# Side-chain changes in a nanobody against a periplasmic or secreted lipoprotein

The site on this target, a periplasmic or secreted lipoprotein or possibly one domain of it, posed a mixed chemical problem. Flexible, positively charged lysines lay among leucine and methionine side chains on its strands, beside a helical surface. A binder had to cover nonpolar groups while leaving the charged ones access to water or a polar partner.

Target sequence: MPTLYKLVCDEISSKGFEYLKNGKGSHEKWCNKETGKMLLVPHNLKSRHTANGILKDAGIPKKF

Starting nanobody (VHH): QLQLVESGGGLVQPGGSLRLSCEASGFTFSDADLYWYRQAPGKQRELVAFIVDDDTTNYADSVKGRFTISRDNAKNTVYLQMNSLRPEDTAIYYCAKDDQTGYGYENYWGKGTPVTVSS

Residues are numbered sequentially along each chain, not by an antibody scheme. Nothing was tested at the bench, and all structures and effects on binding were model predictions. Each design was compared with its parent, the best design up to that point.

## Asp98Trp + Gly102Trp

The CDR3 pair Asp98Trp + Gly102Trp scored below the starting nanobody. Binder Asp98 had formed a salt bridge with target Lys29, while Gly102 only grazed target Leu40. The variant could not be placed reliably. The bulky indole rings may have been hard to accommodate, but neither mutation could be singled out.

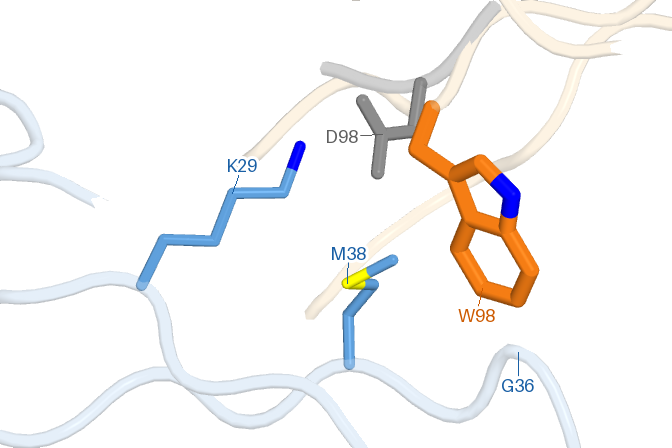
Asp98Trp overlaid on the parent's pose, with the old side chain in gray, the new one in orange, and target Lys29, Gly36 and Met38 in blue. The close-ups each come from a single predicted structure, whose polar contacts are dashed; the discussion ignores those that don't recur across predictions.

## Asp33Asn + Tyr105Phe

Asp33Asn + Tyr105Phe gave a better predicted binder and became the parent. In CDR1, salt bridges from Asp33 to target Lys21 and Lys29 gave way to a hydrogen bond from Asn33 to Lys29. In CDR3, Phe105 kept the tyrosine's packing against target Met38, Leu39 and Leu40, though not Lys29.

Elsewhere, binder Tyr37 gained a hydrogen bond to the target Thr35 backbone, while binder Tyr35 and Asp98 lost their polar contacts with target Lys29. A ring without a hydroxyl plausibly suited the nonpolar patch, but the credit belonged to the pair.

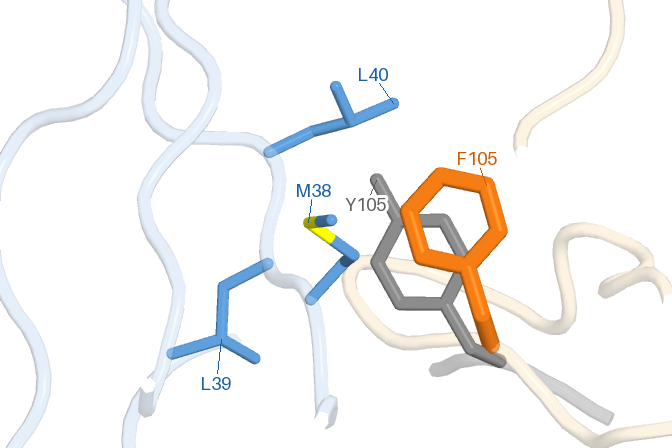
Tyr105Phe beside target Met38, Leu39 and Leu40, with the old binder overlaid on the new pose.

## Tyr103Arg

With Tyr103Arg, the design scored far below the parent. This CDR3 tyrosine had rested against Thr50, Gly53 and Ile54 on the target helix, its backbone hydrogen-bonded to target Leu40 and Asp57. No dependable pose emerged with arginine, suggesting that a flexible, charged chain could not stand in for the flat ring.

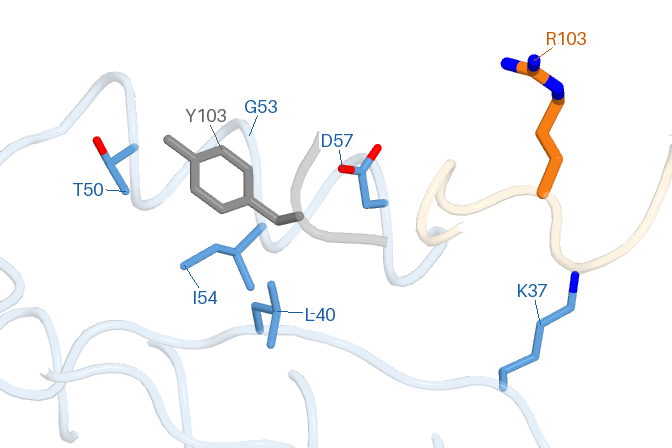
Tyr103Arg overlaid on the parent's pose near target Leu40, Thr50, Gly53, Ile54 and Asp57.

## Tyr103His

Tyr103His was a poorer predicted binder than the parent. Histidine preserved the backbone pairing with target Leu40 and the packing against Gly53 and Ile54, and it hydrogen-bonded to Asp57. Contact with target Thr50 was lost, so the smaller, more polar ring appeared to be only a partial substitute.

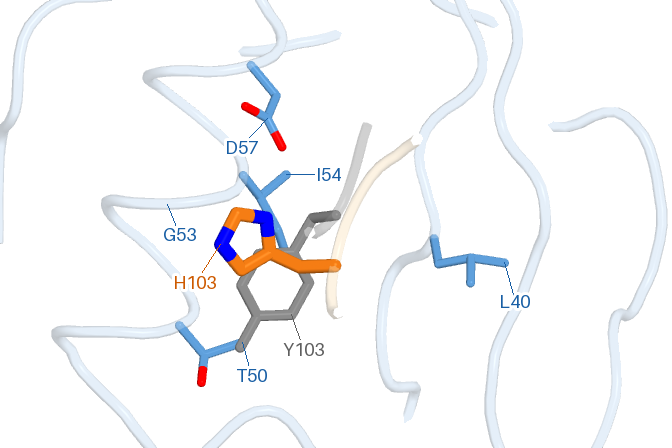
Tyr103His with target Leu40, Thr50, Gly53, Ile54 and Asp57.

## Tyr103Asp

The Tyr103Asp design scored far below the parent, and its position on the target was uncertain. Aspartate was probably too short and polar to cover the helix as tyrosine had, and its charge may have been repelled by target Asp57.

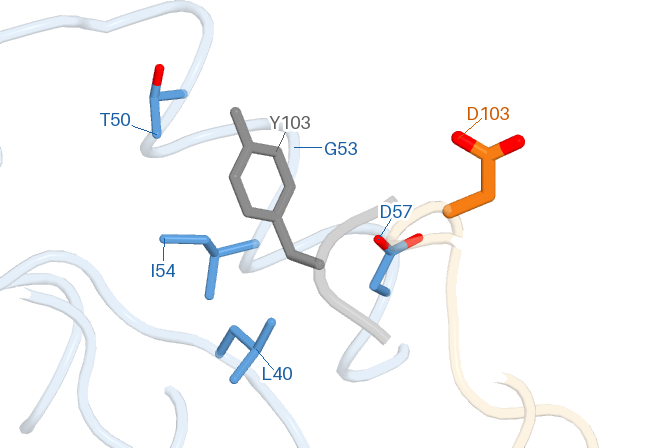
Tyr103Asp overlaid on the parent's pose beside target Leu40, Thr50, Gly53, Ile54 and Asp57.

## Tyr103Gln

Tyr103Gln produced a far poorer predicted binder. Glutamine merely brushed target Asp57, without the tyrosine's helix packing or backbone pairing, and binder Gln100 and Phe105 came away from target Leu40. Because glutamine is neutral, loss of the ring seemed a better common explanation at this position than charge.

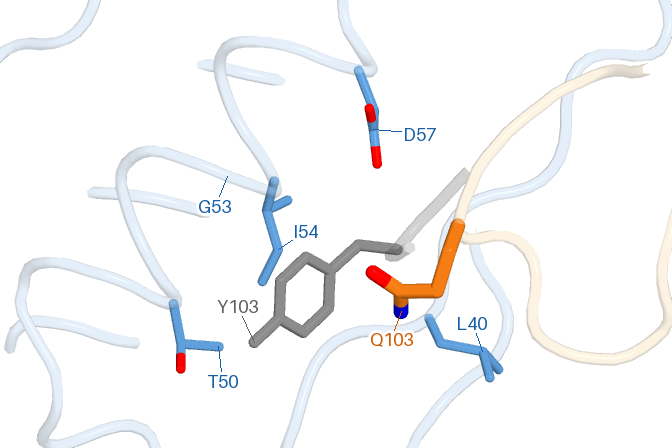
Tyr103Gln with target Leu40, Thr50, Gly53, Ile54 and Asp57.

## Phe50Tyr

In CDR2, Phe50Tyr scored below the parent. Phenylalanine had sat against target Leu20, Cys31 and Met38, whereas tyrosine lay against Cys31, Lys33 and Gly36. Binder Asn33 and Asp53 also lost their links to target Lys29. A hydroxyl is costly to bury without a partner, which may have driven the ring off the hydrophobic patch.

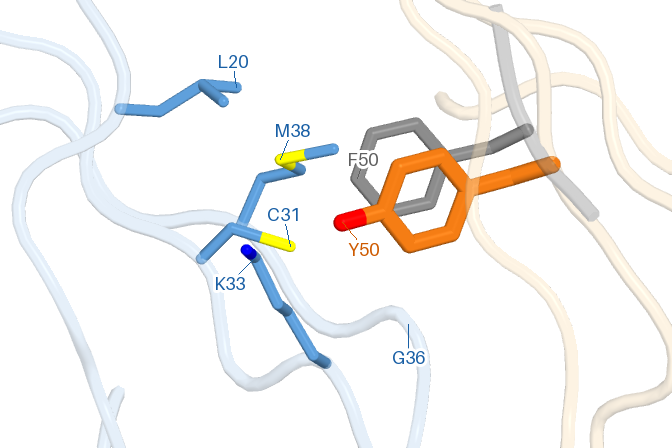
Phe50Tyr among target Leu20, Cys31, Lys33, Gly36 and Met38.

## Asp53Glu

Asp53Glu scored above the parent and was carried forward. Like the aspartate, this CDR2 glutamate formed salt bridges with target Lys21 and Lys29. Its extra methylene may have let the carboxylate reach the lysines with less strain, although the unchanged contacts did not establish that.

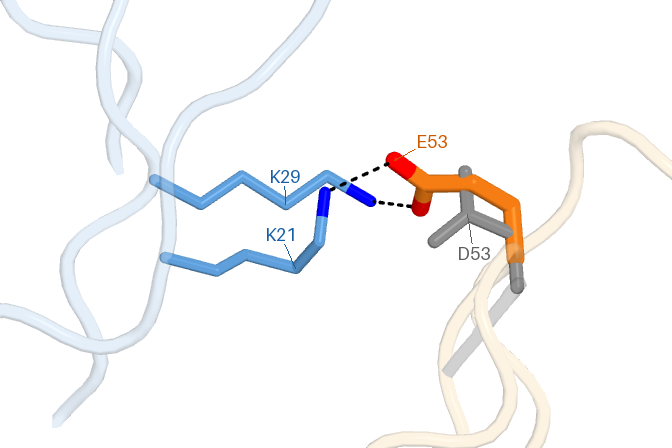
Asp53Glu with target Lys21 and Lys29.

## Asp98Gly

Asp98Gly made a better predicted binder and was retained. By this stage Asp98 had no salt bridge and only skimmed target Met38. Glycine made no persistent contact, and binder Phe105 lost its packing against target Leu39, so the contacts did not explain the gain. Removing an unpaired charge or freeing the CDR3 backbone may have helped.

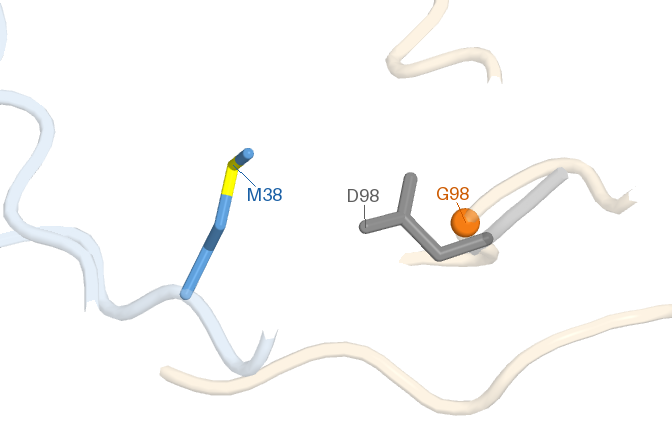
Asp98Gly beside target Met38.

## Tyr103Arg in the updated parent

Introduced alongside the inherited Glu53 and Gly98, Tyr103Arg scored far below the parent. Arginine made only glancing contact with target Lys56 and Asp57, forming no salt bridge to offset the lost helix packing and backbone bonds. Binder Phe105 also left target Leu40. This supported the inference that the tyrosine ring helped seat the surrounding loop.

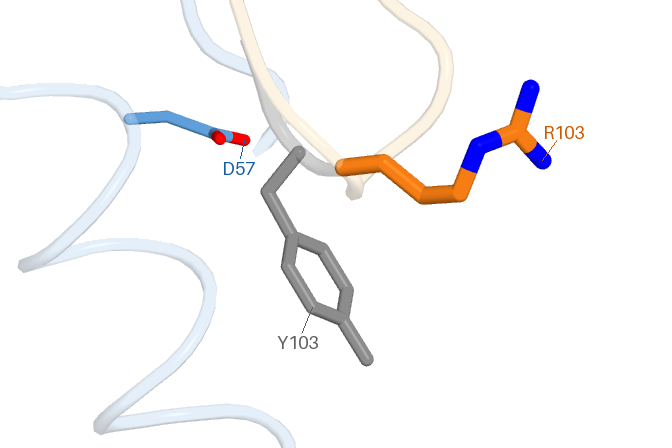
Tyr103Arg near target Asp57, with the old binder overlaid on the new pose.

## Asp99Val

The Asp99Val design scored above the parent and replaced it. Neither residue at this CDR3 position touched the target consistently, leaving no direct explanation. The branched, uncharged valine may have favored a loop conformation suited to the site.

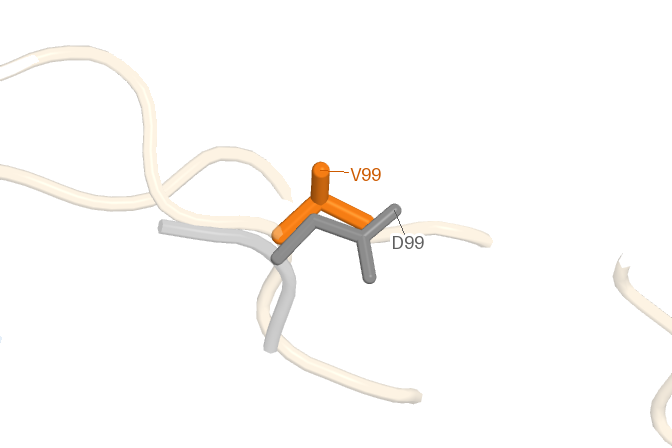
Asp99Val, with no target residue near enough to be drawn.

## Gly104Arg

Gly104Arg was a far poorer predicted binder than the parent. The backbone of this CDR3 glycine had hydrogen-bonded to target Asp57. Arginine instead packed against that aspartate without a salt bridge, and binder Tyr103 gained packing there too. Adding a side chain probably disturbed the close backbone approach that glycine allowed.

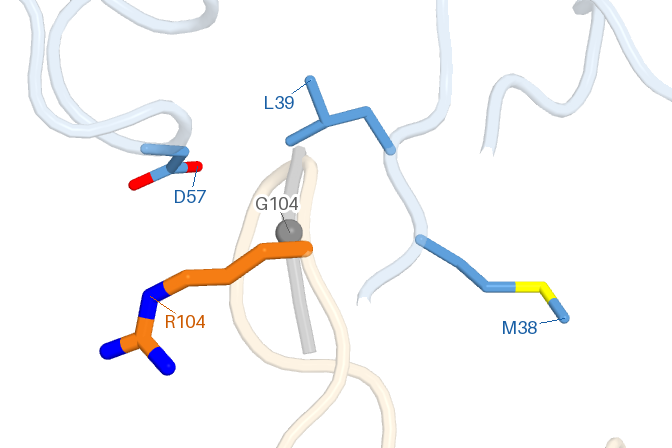
Gly104Arg with target Met38, Leu39 and Asp57.

## Phe105Val

Phe105Val scored far below the parent. The ring had spanned target Met38 and Leu40, but valine reached only Met38, and binder Asn33 and Val52 lost their packing on that methionine. New hydrogen bonds from the valine backbone to target Lys37 and Met38 apparently could not make up for the reduced hydrophobic coverage.

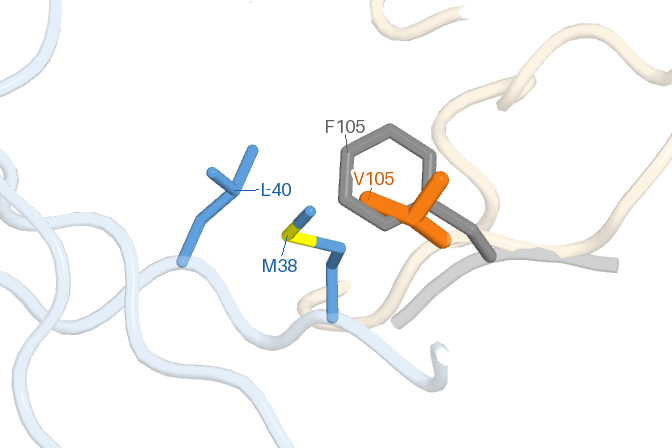
Phe105Val beside target Met38 and Leu40.

## Val52Gln

The CDR2 mutation Val52Gln yielded a poorer predicted binder. Valine had contacted target Met38, whereas glutamine lay against Leu20 and hydrogen-bonded to Lys29. Binder Asn33, Glu53 and Thr56 lost packing against target Met38, Lys21 and Leu20, respectively. The longer, polar chain seemed to gain its hydrogen bond at its neighbors' expense.

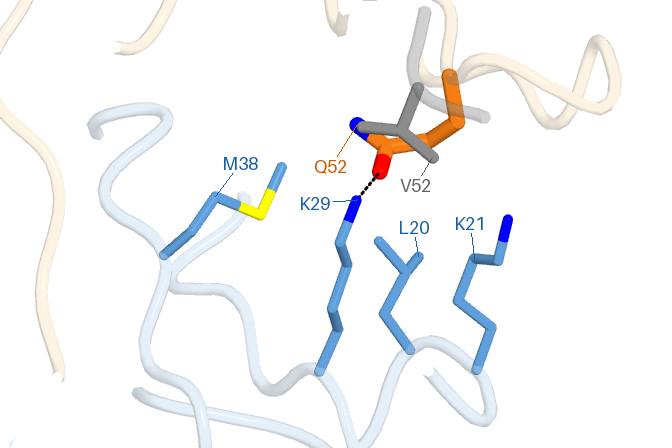
Val52Gln among target Leu20, Lys21, Lys29 and Met38.

## Phe50Ile + Thr56Arg

Together, Phe50Ile + Thr56Arg in CDR2 scored far below the parent. Ile50 gave up the ring's packing against target Leu20, Cys31 and Met38 for marginal contact with Lys33 and Gly36. Thr56 had rested on target Leu20, but Arg56 scarcely reached it or Tyr19. Binder Val52 and Asn58 also lost packing. The missing ring, a positive charge near the target lysines, or both could have been responsible.

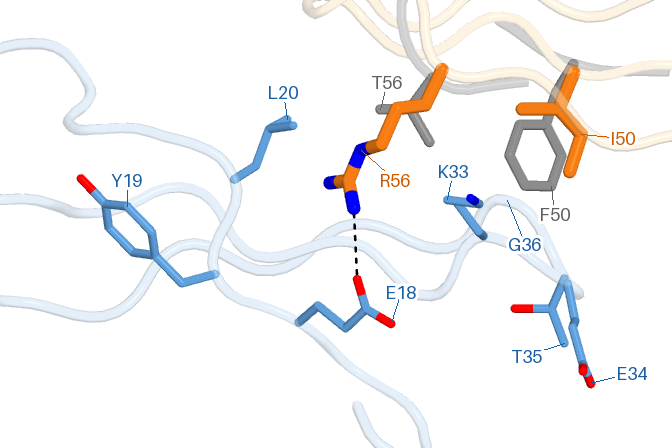
Phe50Ile + Thr56Arg near target Tyr19, Leu20, Lys33 and Gly36, with the old binder overlaid on the new pose.

## Asn58Thr + Gly102Glu

Asn58Thr + Gly102Glu gave a far poorer predicted binder. In CDR2, Thr58 still packed against target Lys33 but lacked the asparagine's hydrogen bond to its backbone. In CDR3, Gly102 had lightly touched target Asp57, and Glu102 found no steady partner.

The backbones of binder Tyr103 and Gly104 let go of target Asp57, while Tyr103 gained a hydrogen bond to target His49 and Phe105 bonded to target Lys37 and Met38. Repulsion between glutamate and Asp57 may have shifted the loop, but neither mutation was examined alone.

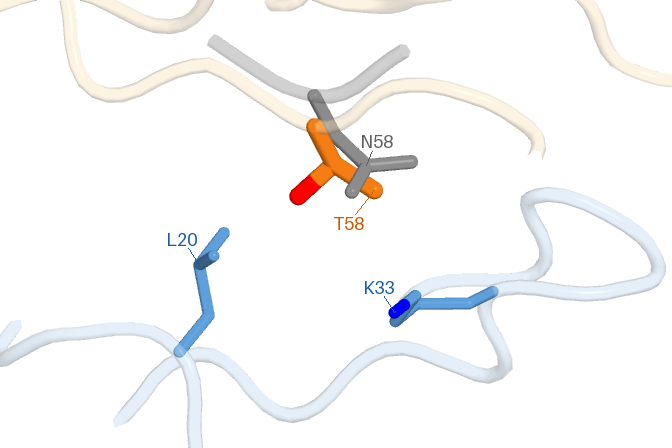
Asn58Thr with target Leu20 and Lys33.

## Asp33Asn + Asp53Glu + Asp98Gly + Asp99Val + Tyr105Phe

The best design overall combined these retained mutations. It scored far above the starting nanobody, and its interface was predicted with confidence.

Final sequence: QLQLVESGGGLVQPGGSLRLSCEASGFTFSDANLYWYRQAPGKQRELVAFIVEDDTTNYADSVKGRFTISRDNAKNTVYLQMNSLRPEDTAIYYCAKGVQTGYGFENYWGKGTPVTVSS

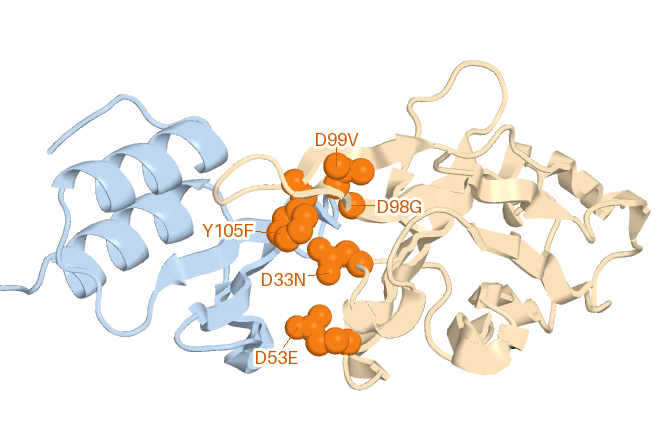
The final complex, with the target in pale blue, the binder in pale orange, and side chains that differ from the start as orange spheres.

## What the predictions favored

The predictions favored aromatic binder side chains over the target's nonpolar surfaces: Tyr103 on the helix, Phe105 across Met38 and Leu40, and Phe50 on Leu20, Cys31 and Met38, supported by the compact Val52. Every replacement of Tyr103 scored below its parent, with the ring-bearing histidine costing least. Glycine was preferred to arginine at binder position 104, where the backbone met target Asp57.

Around this core, acidic binder residues paired with target lysines: Glu53 with Lys21 and Lys29, and the unvaried Asp31 and Asp54 with Lys24 and Lys21, respectively. Binder Asn33, Tyr35, Tyr37 and Asn58 supplied hydrogen bonds. At binder positions 98 and 99, where aspartates lacked a charged target partner, neutral glycine and valine were preferred.

The changes to avoid, according to the predictions, were removing the core aromatic rings, adding polar groups at binder positions 50 or 52, and placing arginine at 103 or 104, despite the nearby negative charge of target Asp57.